Researcher: The target is a YlxR domain-containing protein from Actinomycetota: MATPQRTCIGCRRRQPQSDLVRLVADHGRVRTARRGAPGRGAYLCADVACLEAADGRHAFARAFRGPVTLDASVREAVAQRDEDERR

The starting nanobody, numbered sequentially along its chain, is: QLQLVESGGGLVQPGGSLRLSCEASGSISGIAARAWYRQAPGKQRELVAWIGRGGWIKYADSVKGRFTISRDNAKNTVYLQMNSLRPEDTAIYYCAAKTVGDYGITRHWGKGTPVTVSS

Structure prediction before any mutation:
């Protein structure tokens, strides 16, 4: 079975979930999450441009139904995967 | 629609400095990130430095402490200050921008500016 499709909250395109970074919120802090981790998920392309776009349009607060803060590790994780996938 | 124009490349001795500039014009409102890449002959293009719309900065490990990316939003220009240049920094340096719109991410490239570090 192909992986399910999810919508990136930055660029709004549907992508296979395996190509996306899954984010969860815990007590108002957004962090990256493993597949299968509990809780409401939001998804971003592994691309710093999508993270910047989502931040600029307040997409994290909408996705998690309230004010949230990005954990510093989210930006680093997205940037690292972006660099790895570019080769 | 979006145009990127690079300048500042050239020939420089090891230990020297250069400053590259990249002016963006046209449809600039969708730009989410600006970057410098480089490509040496026979090698893959690699990220040098990147600056996000929110001011986030990332450097390749090979240039940390020597190169500085910065921007002037009034001029829609990003800069790469390259200090303590080494022969391995020889490459064509490309300005890049990513825009995010209704059709996803679009990458835009400048034509490149060559940098040669040699005695």
């Amino acid at each position: 079975m192909a992986t399910p499709q999810r919508t990136c909250i930055g660029c709004r395109r549907r992508q296979p979930q395996s190509d996306l970074v899954r984010l969860v919120a815990d007590h108002g802090r957004v962090r990256t999450a493993r597949r299968g981790a509990p809780g409401r998920g939001a998804y971003l392309c592994a691309d710093v441009a999508c993270l910047e776009a989502a931040d600029g349009r307040h997409a994290f607060a909408r996705a998690f139904r309230g004010p949230v803060t990005l954990d510093a590790s989210v930006r680093e994780a997205v940037a690292q995967r972006d660099e790895d996938e570019r080769r | 629609q979006l145009q990127l124009v690079e300048s500042g490349g050239g020939l420089v001795q090891p230990g020297g400095s250069l400053r590259l500039s990249c002016e963006a014009s046209g449809s600039i409102s969708g730009i989410a990130a600006r970057a410098w890449y480089r490509q040496a002959p026979g090698k893959q293009r690699e990220l040098v430095a990147w600056i996000g719309r929110g001011g986030w900065i990332k450097y390749a490990d090979s240039v940390k402490g020597r190169f500085t990316i910065s921007r002037d939003n009034a001029k829609n220009t990003v800069y790469l200050q390259m200090n303590s240049l080494r022969p391995e920094d020889t490459a064509i340096y490309y300005c890049a921008a990513k825009t995010v719109g209704d059709y996803g991410i679009t990458r835009h490239w400048g034509k490149g500016t060559p940098v040669t570090v040699s005695s």

Modeller: All structures and effects on binding here come from computed models of the complex, not from measurements.

Researcher: What does W56Q, in the binder's CDR2, do?

Modeller: Predicted affinity is lower than for the starting design. The tryptophan lies against target R75, whereas the glutamine mutant cannot be placed reliably. A broad ring may suit that arginine better than a flexible amide. W56 stays.

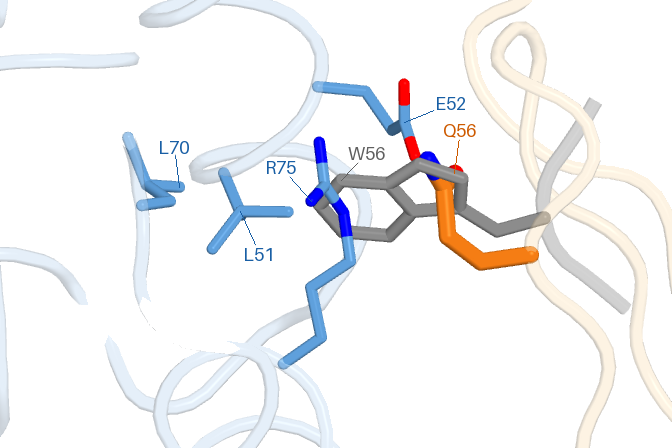
W56Q beside target L51, E52, L70 and R75, with the old side chain gray, the new one orange and target residues blue. Here and below, any dashes link polar atoms that lie close in one sampled model; only those that persist from model to model count as bonds in the text.

Researcher: And G104R, in CDR3?

Modeller: It is expected to enhance affinity and is carried forward. Like the glycine, the arginine only grazes target C11 and R13, but its neighbours change. Binder D102 now meets target R12 and forms a salt bridge with R57, and binder Y103 gains a backbone hydrogen bond to target C11, although binder I105 leaves target D47. The benefit may come from repositioning the loop.

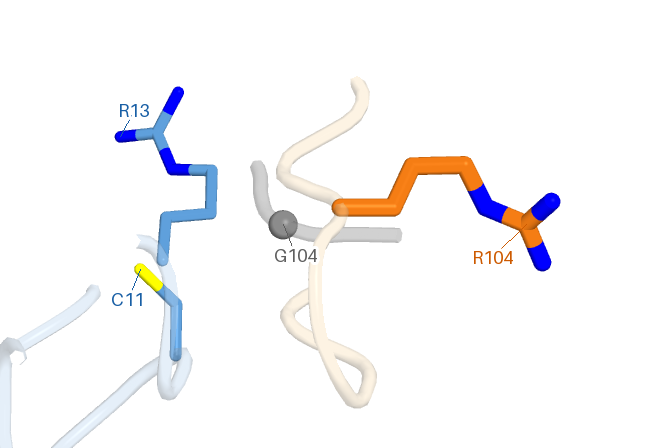
G104R with target C11 and R13.

Researcher: With R104 in place, how does W56A fare?

Modeller: This mutant is predicted to bind far more weakly, so tryptophan remains. Here the ring spans target V48, R75 and A79, a surface that a methyl group presumably cannot cover. The alanine mutant has no dependable modelled position.

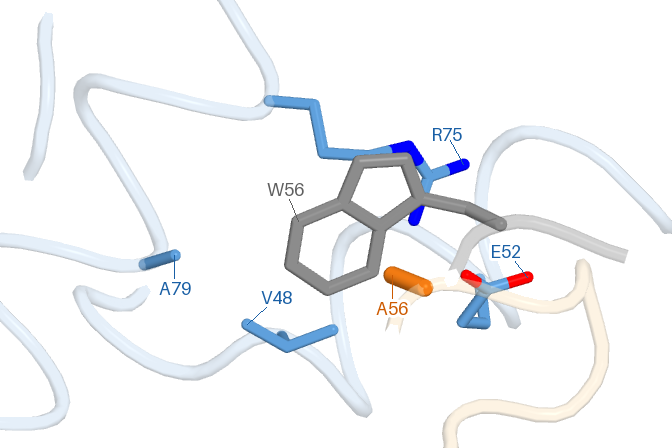
W56A with target V48, E52, R75 and A79.

Researcher: What about G52L, in CDR2?

Modeller: Predicted affinity is higher, making G52L/G104R the best design so far. Glycine hardly reaches target E52, while leucine rests against both E52 and V48, probably filling an empty space with nonpolar surface. Binder W50, W56 and I105 also gain contact with target D82, E76 and D47, respectively.

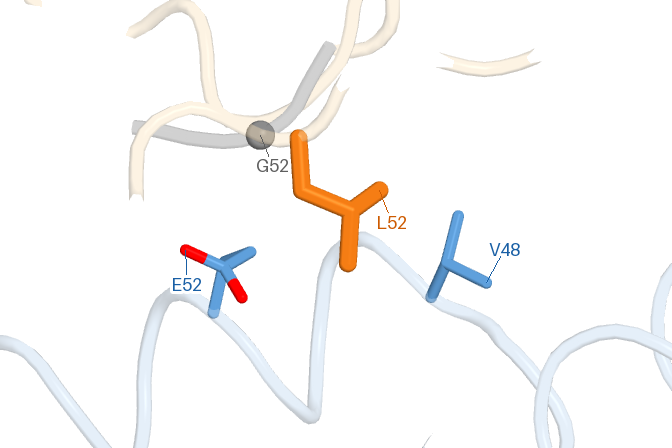
G52L with target V48 and E52.

Researcher: What happens with G54E, in the same loop?

Modeller: It is expected to reduce affinity and is dropped. Glutamate keeps the backbone hydrogen bond to target E52 and adds a salt bridge to target R75, but it also brings its negative charge close to that E52. The repulsion may outweigh the new pairing.

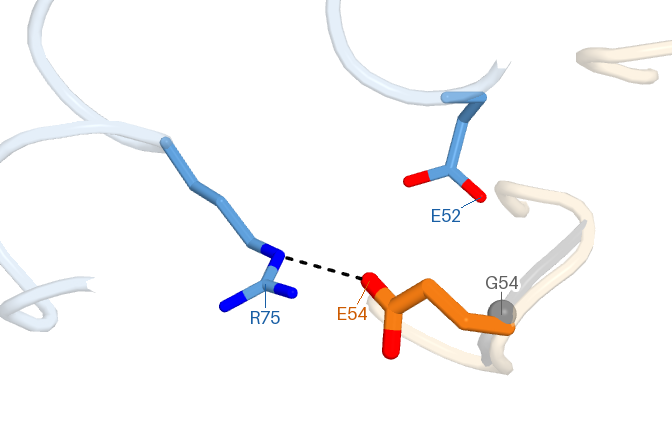
G54E with target E52 and R75.

Researcher: How does W56L compare with the best design so far?

Modeller: Its predicted affinity is much lower, and W56 is retained. Tryptophan covers target R75, E76 and A79, whereas leucine reaches only R75. Binder K58 also loses its salt bridge to target E76. Hydrophobicity alone seems insufficient against this helix without the ring's breadth.

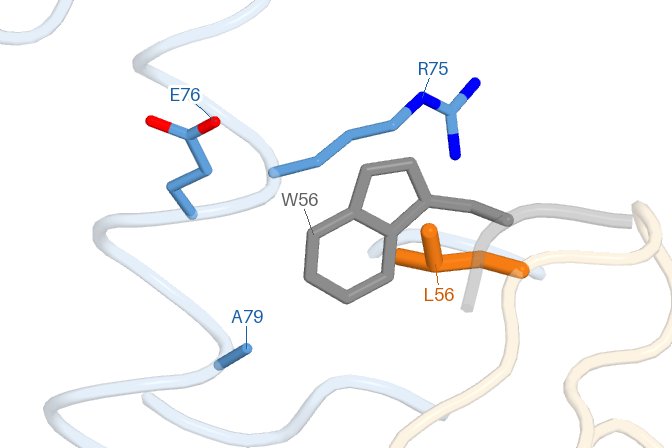
W56L with target R75, E76 and A79.

Researcher: And G54S?

Modeller: The serine mutant is predicted to bind more tightly, so S54 joins L52 and R104. The backbone hydrogen bond to target E52 persists, and the hydroxyl adds hydrogen bonds to target E52 and R75. A small, neutral, polar group can apparently engage both charges without repelling either.

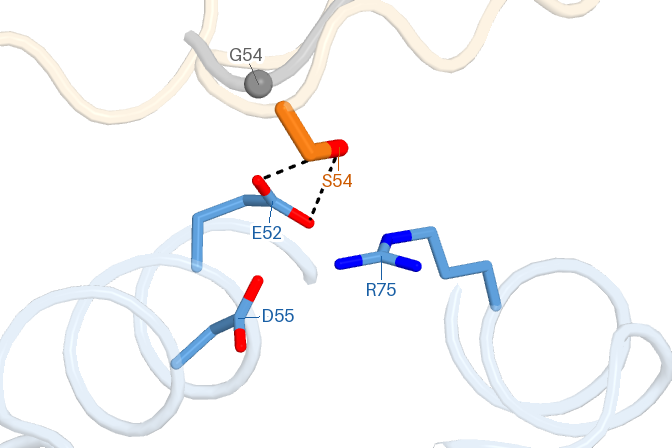
G54S with target E52, D55 and R75.

Researcher: What does Y103F do in CDR3?

Modeller: Predicted affinity is about the same, and tyrosine stays. Either ring lies against target R12 and R13, with the same backbone hydrogen bond to target C11. That suggests the tyrosine hydroxyl contributes little.

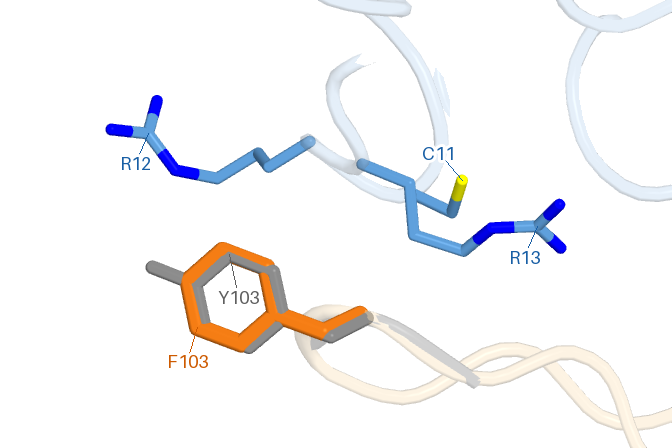
Y103F with target C11, R12 and R13.

Researcher: Back in CDR2, what about S54Y?

Modeller: This substitution is expected to reduce affinity sharply and is not kept. The backbone still bonds to target E52, but serine's side-chain hydrogen bonds to target E52 and R75 disappear. Tyrosine probably holds its hydroxyl too far out to replace them.

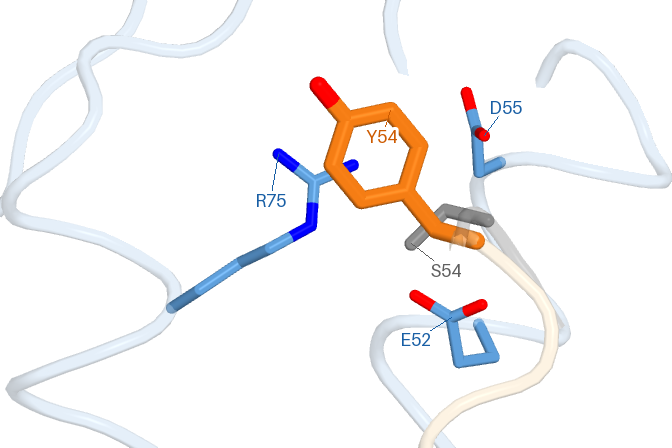
S54Y with target E52, D55 and R75.

Researcher: How does K98I, in CDR3, turn out?

Modeller: Much weaker binding is predicted, so lysine remains. It forms salt bridges with target D47 and D82 and touches A49, while isoleucine keeps only the A49 contact. Binder R107 picks up a salt bridge to target D47, but that apparently cannot replace a positive charge reaching both acids.

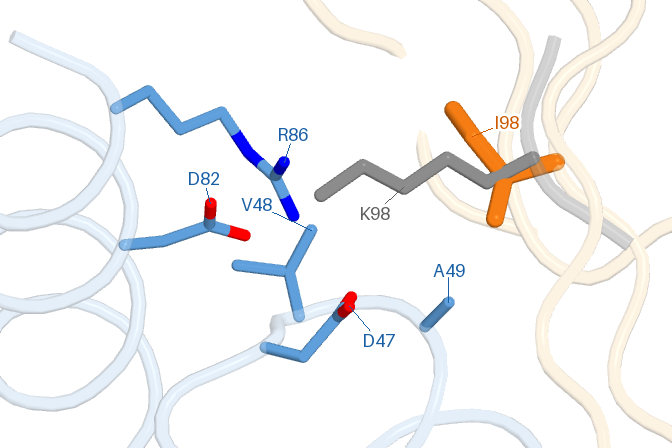
K98I with target D47, V48, A49, D82 and R86.

Researcher: And S54V?

Modeller: Predicted affinity is far lower than with serine, which stays. Valine presses against target E52 and keeps the backbone bond, but has no hydroxyl to offer target E52 or R75. Binder R53 gains a salt bridge to target E52, while binder K58 loses its own to target E76. A branched, nonpolar group seems poorly matched to this charged spot.

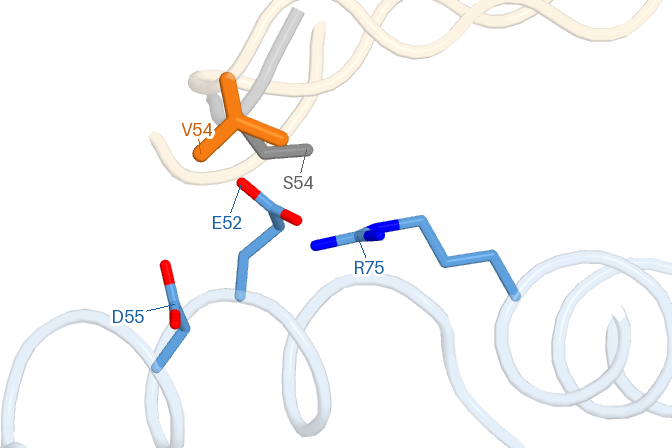
S54V with target E52, D55 and R75.

Researcher: What about R53S, next door?

Modeller: It leaves predicted affinity essentially unchanged and is not adopted. Arginine only brushes target E52, whereas serine hydrogen-bonds to it. The extra bond brings no evident gain, perhaps because it merely replaces one with water.

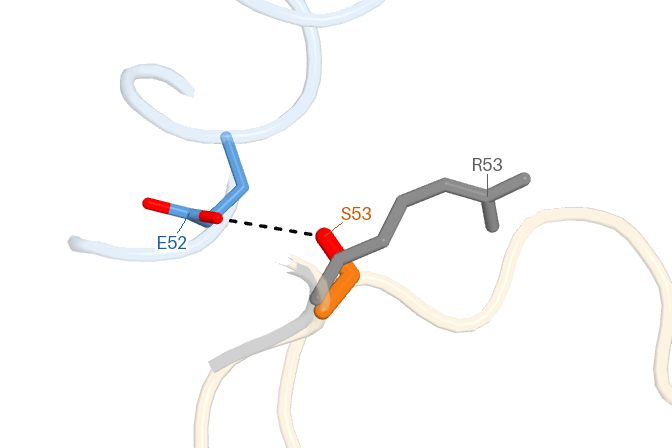
R53S with target E52.

Researcher: What is the effect of K98G?

Modeller: The mutant is predicted to bind far more weakly, so K98 is kept. Glycine has no side chain to pair with target D47 and D82, which is a likely cause. The mutant's placement is too uncertain to describe its contacts.

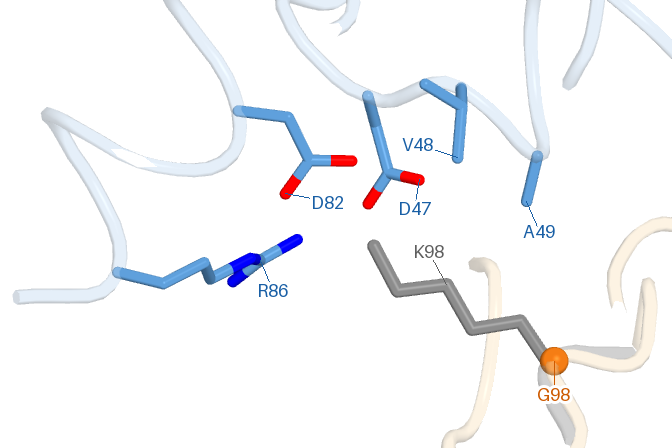
K98G, laid onto the earlier design's pose, with target D47, V48, A49, D82 and R86.

Researcher: And L52P, in CDR2?

Modeller: A large drop in affinity is expected, and leucine stays. Proline still touches target E52 but no longer V48. The salt bridges from binder K58 to target E76 and from binder K98 to target D82 also go, while binder W50 and K58 now meet target E85. Proline's constrained backbone may shift how the nanobody sits.

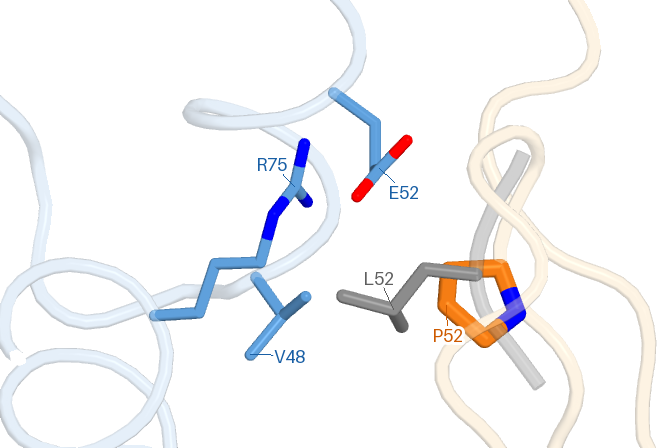
L52P with target V48, E52 and R75.

Researcher: How does V100L, in CDR3, fare?

Modeller: Predicted affinity is higher, and L100 enters the best design so far. Its own contacts don't explain this: valine touches target C11, A49 and A53, and leucine only C11. Binder Y103 also loses its backbone bond to target C11. The gain may lie in the binder's framework, where Y37 now hydrogen-bonds to target E83 and R45 makes a backbone hydrogen bond to target R86.

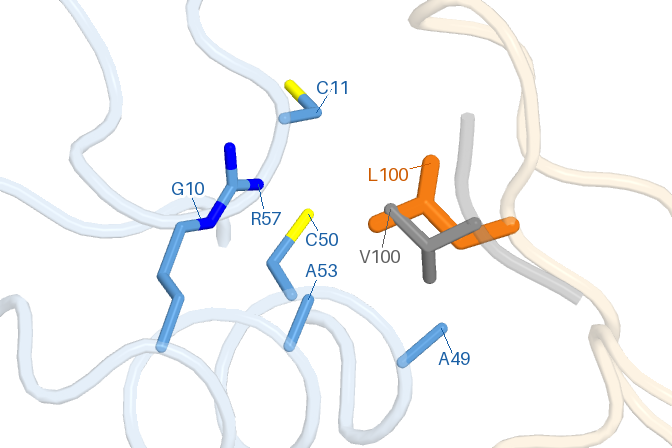
V100L with target G10, C11, A49, C50, A53 and R57.

Researcher: What does I105P do, further along that loop?

Modeller: Binding is predicted to be about as tight, so isoleucine remains. It lies against target D47, A49 and C50, while proline meets only D47, and binder R104 comes near the like-charged target R13. These contacts don't explain why the substitution is tolerated.

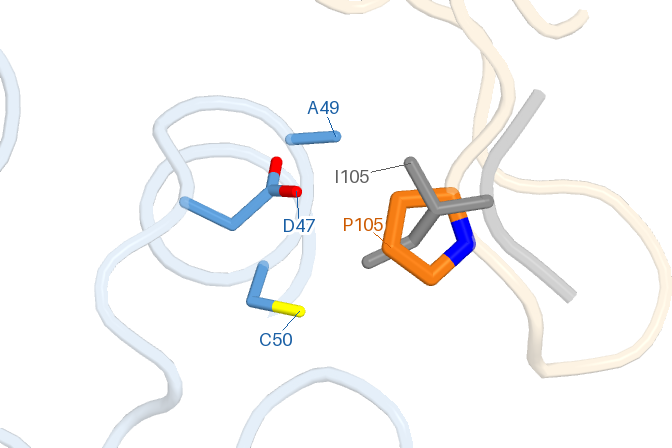
I105P with target D47, A49 and C50.

Researcher: Which design is best overall?

Modeller: G52L/G54S/V100L/G104R, which has a confidently modelled interface and is predicted to bind far more tightly than the start. Its sequence is: QLQLVESGGGLVQPGGSLRLSCEASGSISGIAARAWYRQAPGKQRELVAWILRSGWIKYADSVKGRFTISRDNAKNTVYLQMNSLRPEDTAIYYCAAKTLGDYRITRHWGKGTPVTVSS

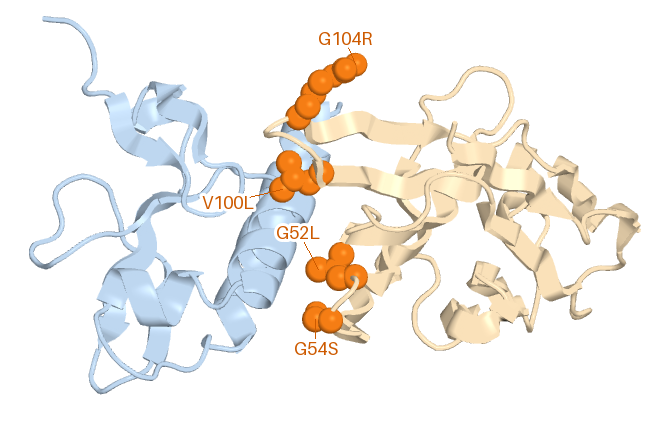
The whole final complex, with the target pale blue, the binder pale orange and the side chains that differ from the start as orange spheres.

Researcher: What does this target want from a binder?

Modeller: In CDR2, the predictions favor a broad aromatic side chain at binder position 56, against target R75, E76 and A79. They also favor leucine at 52, reaching target V48, and a small hydrogen-bonding serine at 54, beside target E52. In CDR3, they favor lysine at 98, pairing with target D47 and D82. Leucine at 100 and arginine at 104 are preferred too, apparently through contacts made elsewhere.

Binder positions 53, 103 and 105 each tolerate the one substitution examined. The predictions argue against shrinking W56, removing the lysine at 98, placing proline at 52, or putting an acidic, branched or bulky side chain at 54.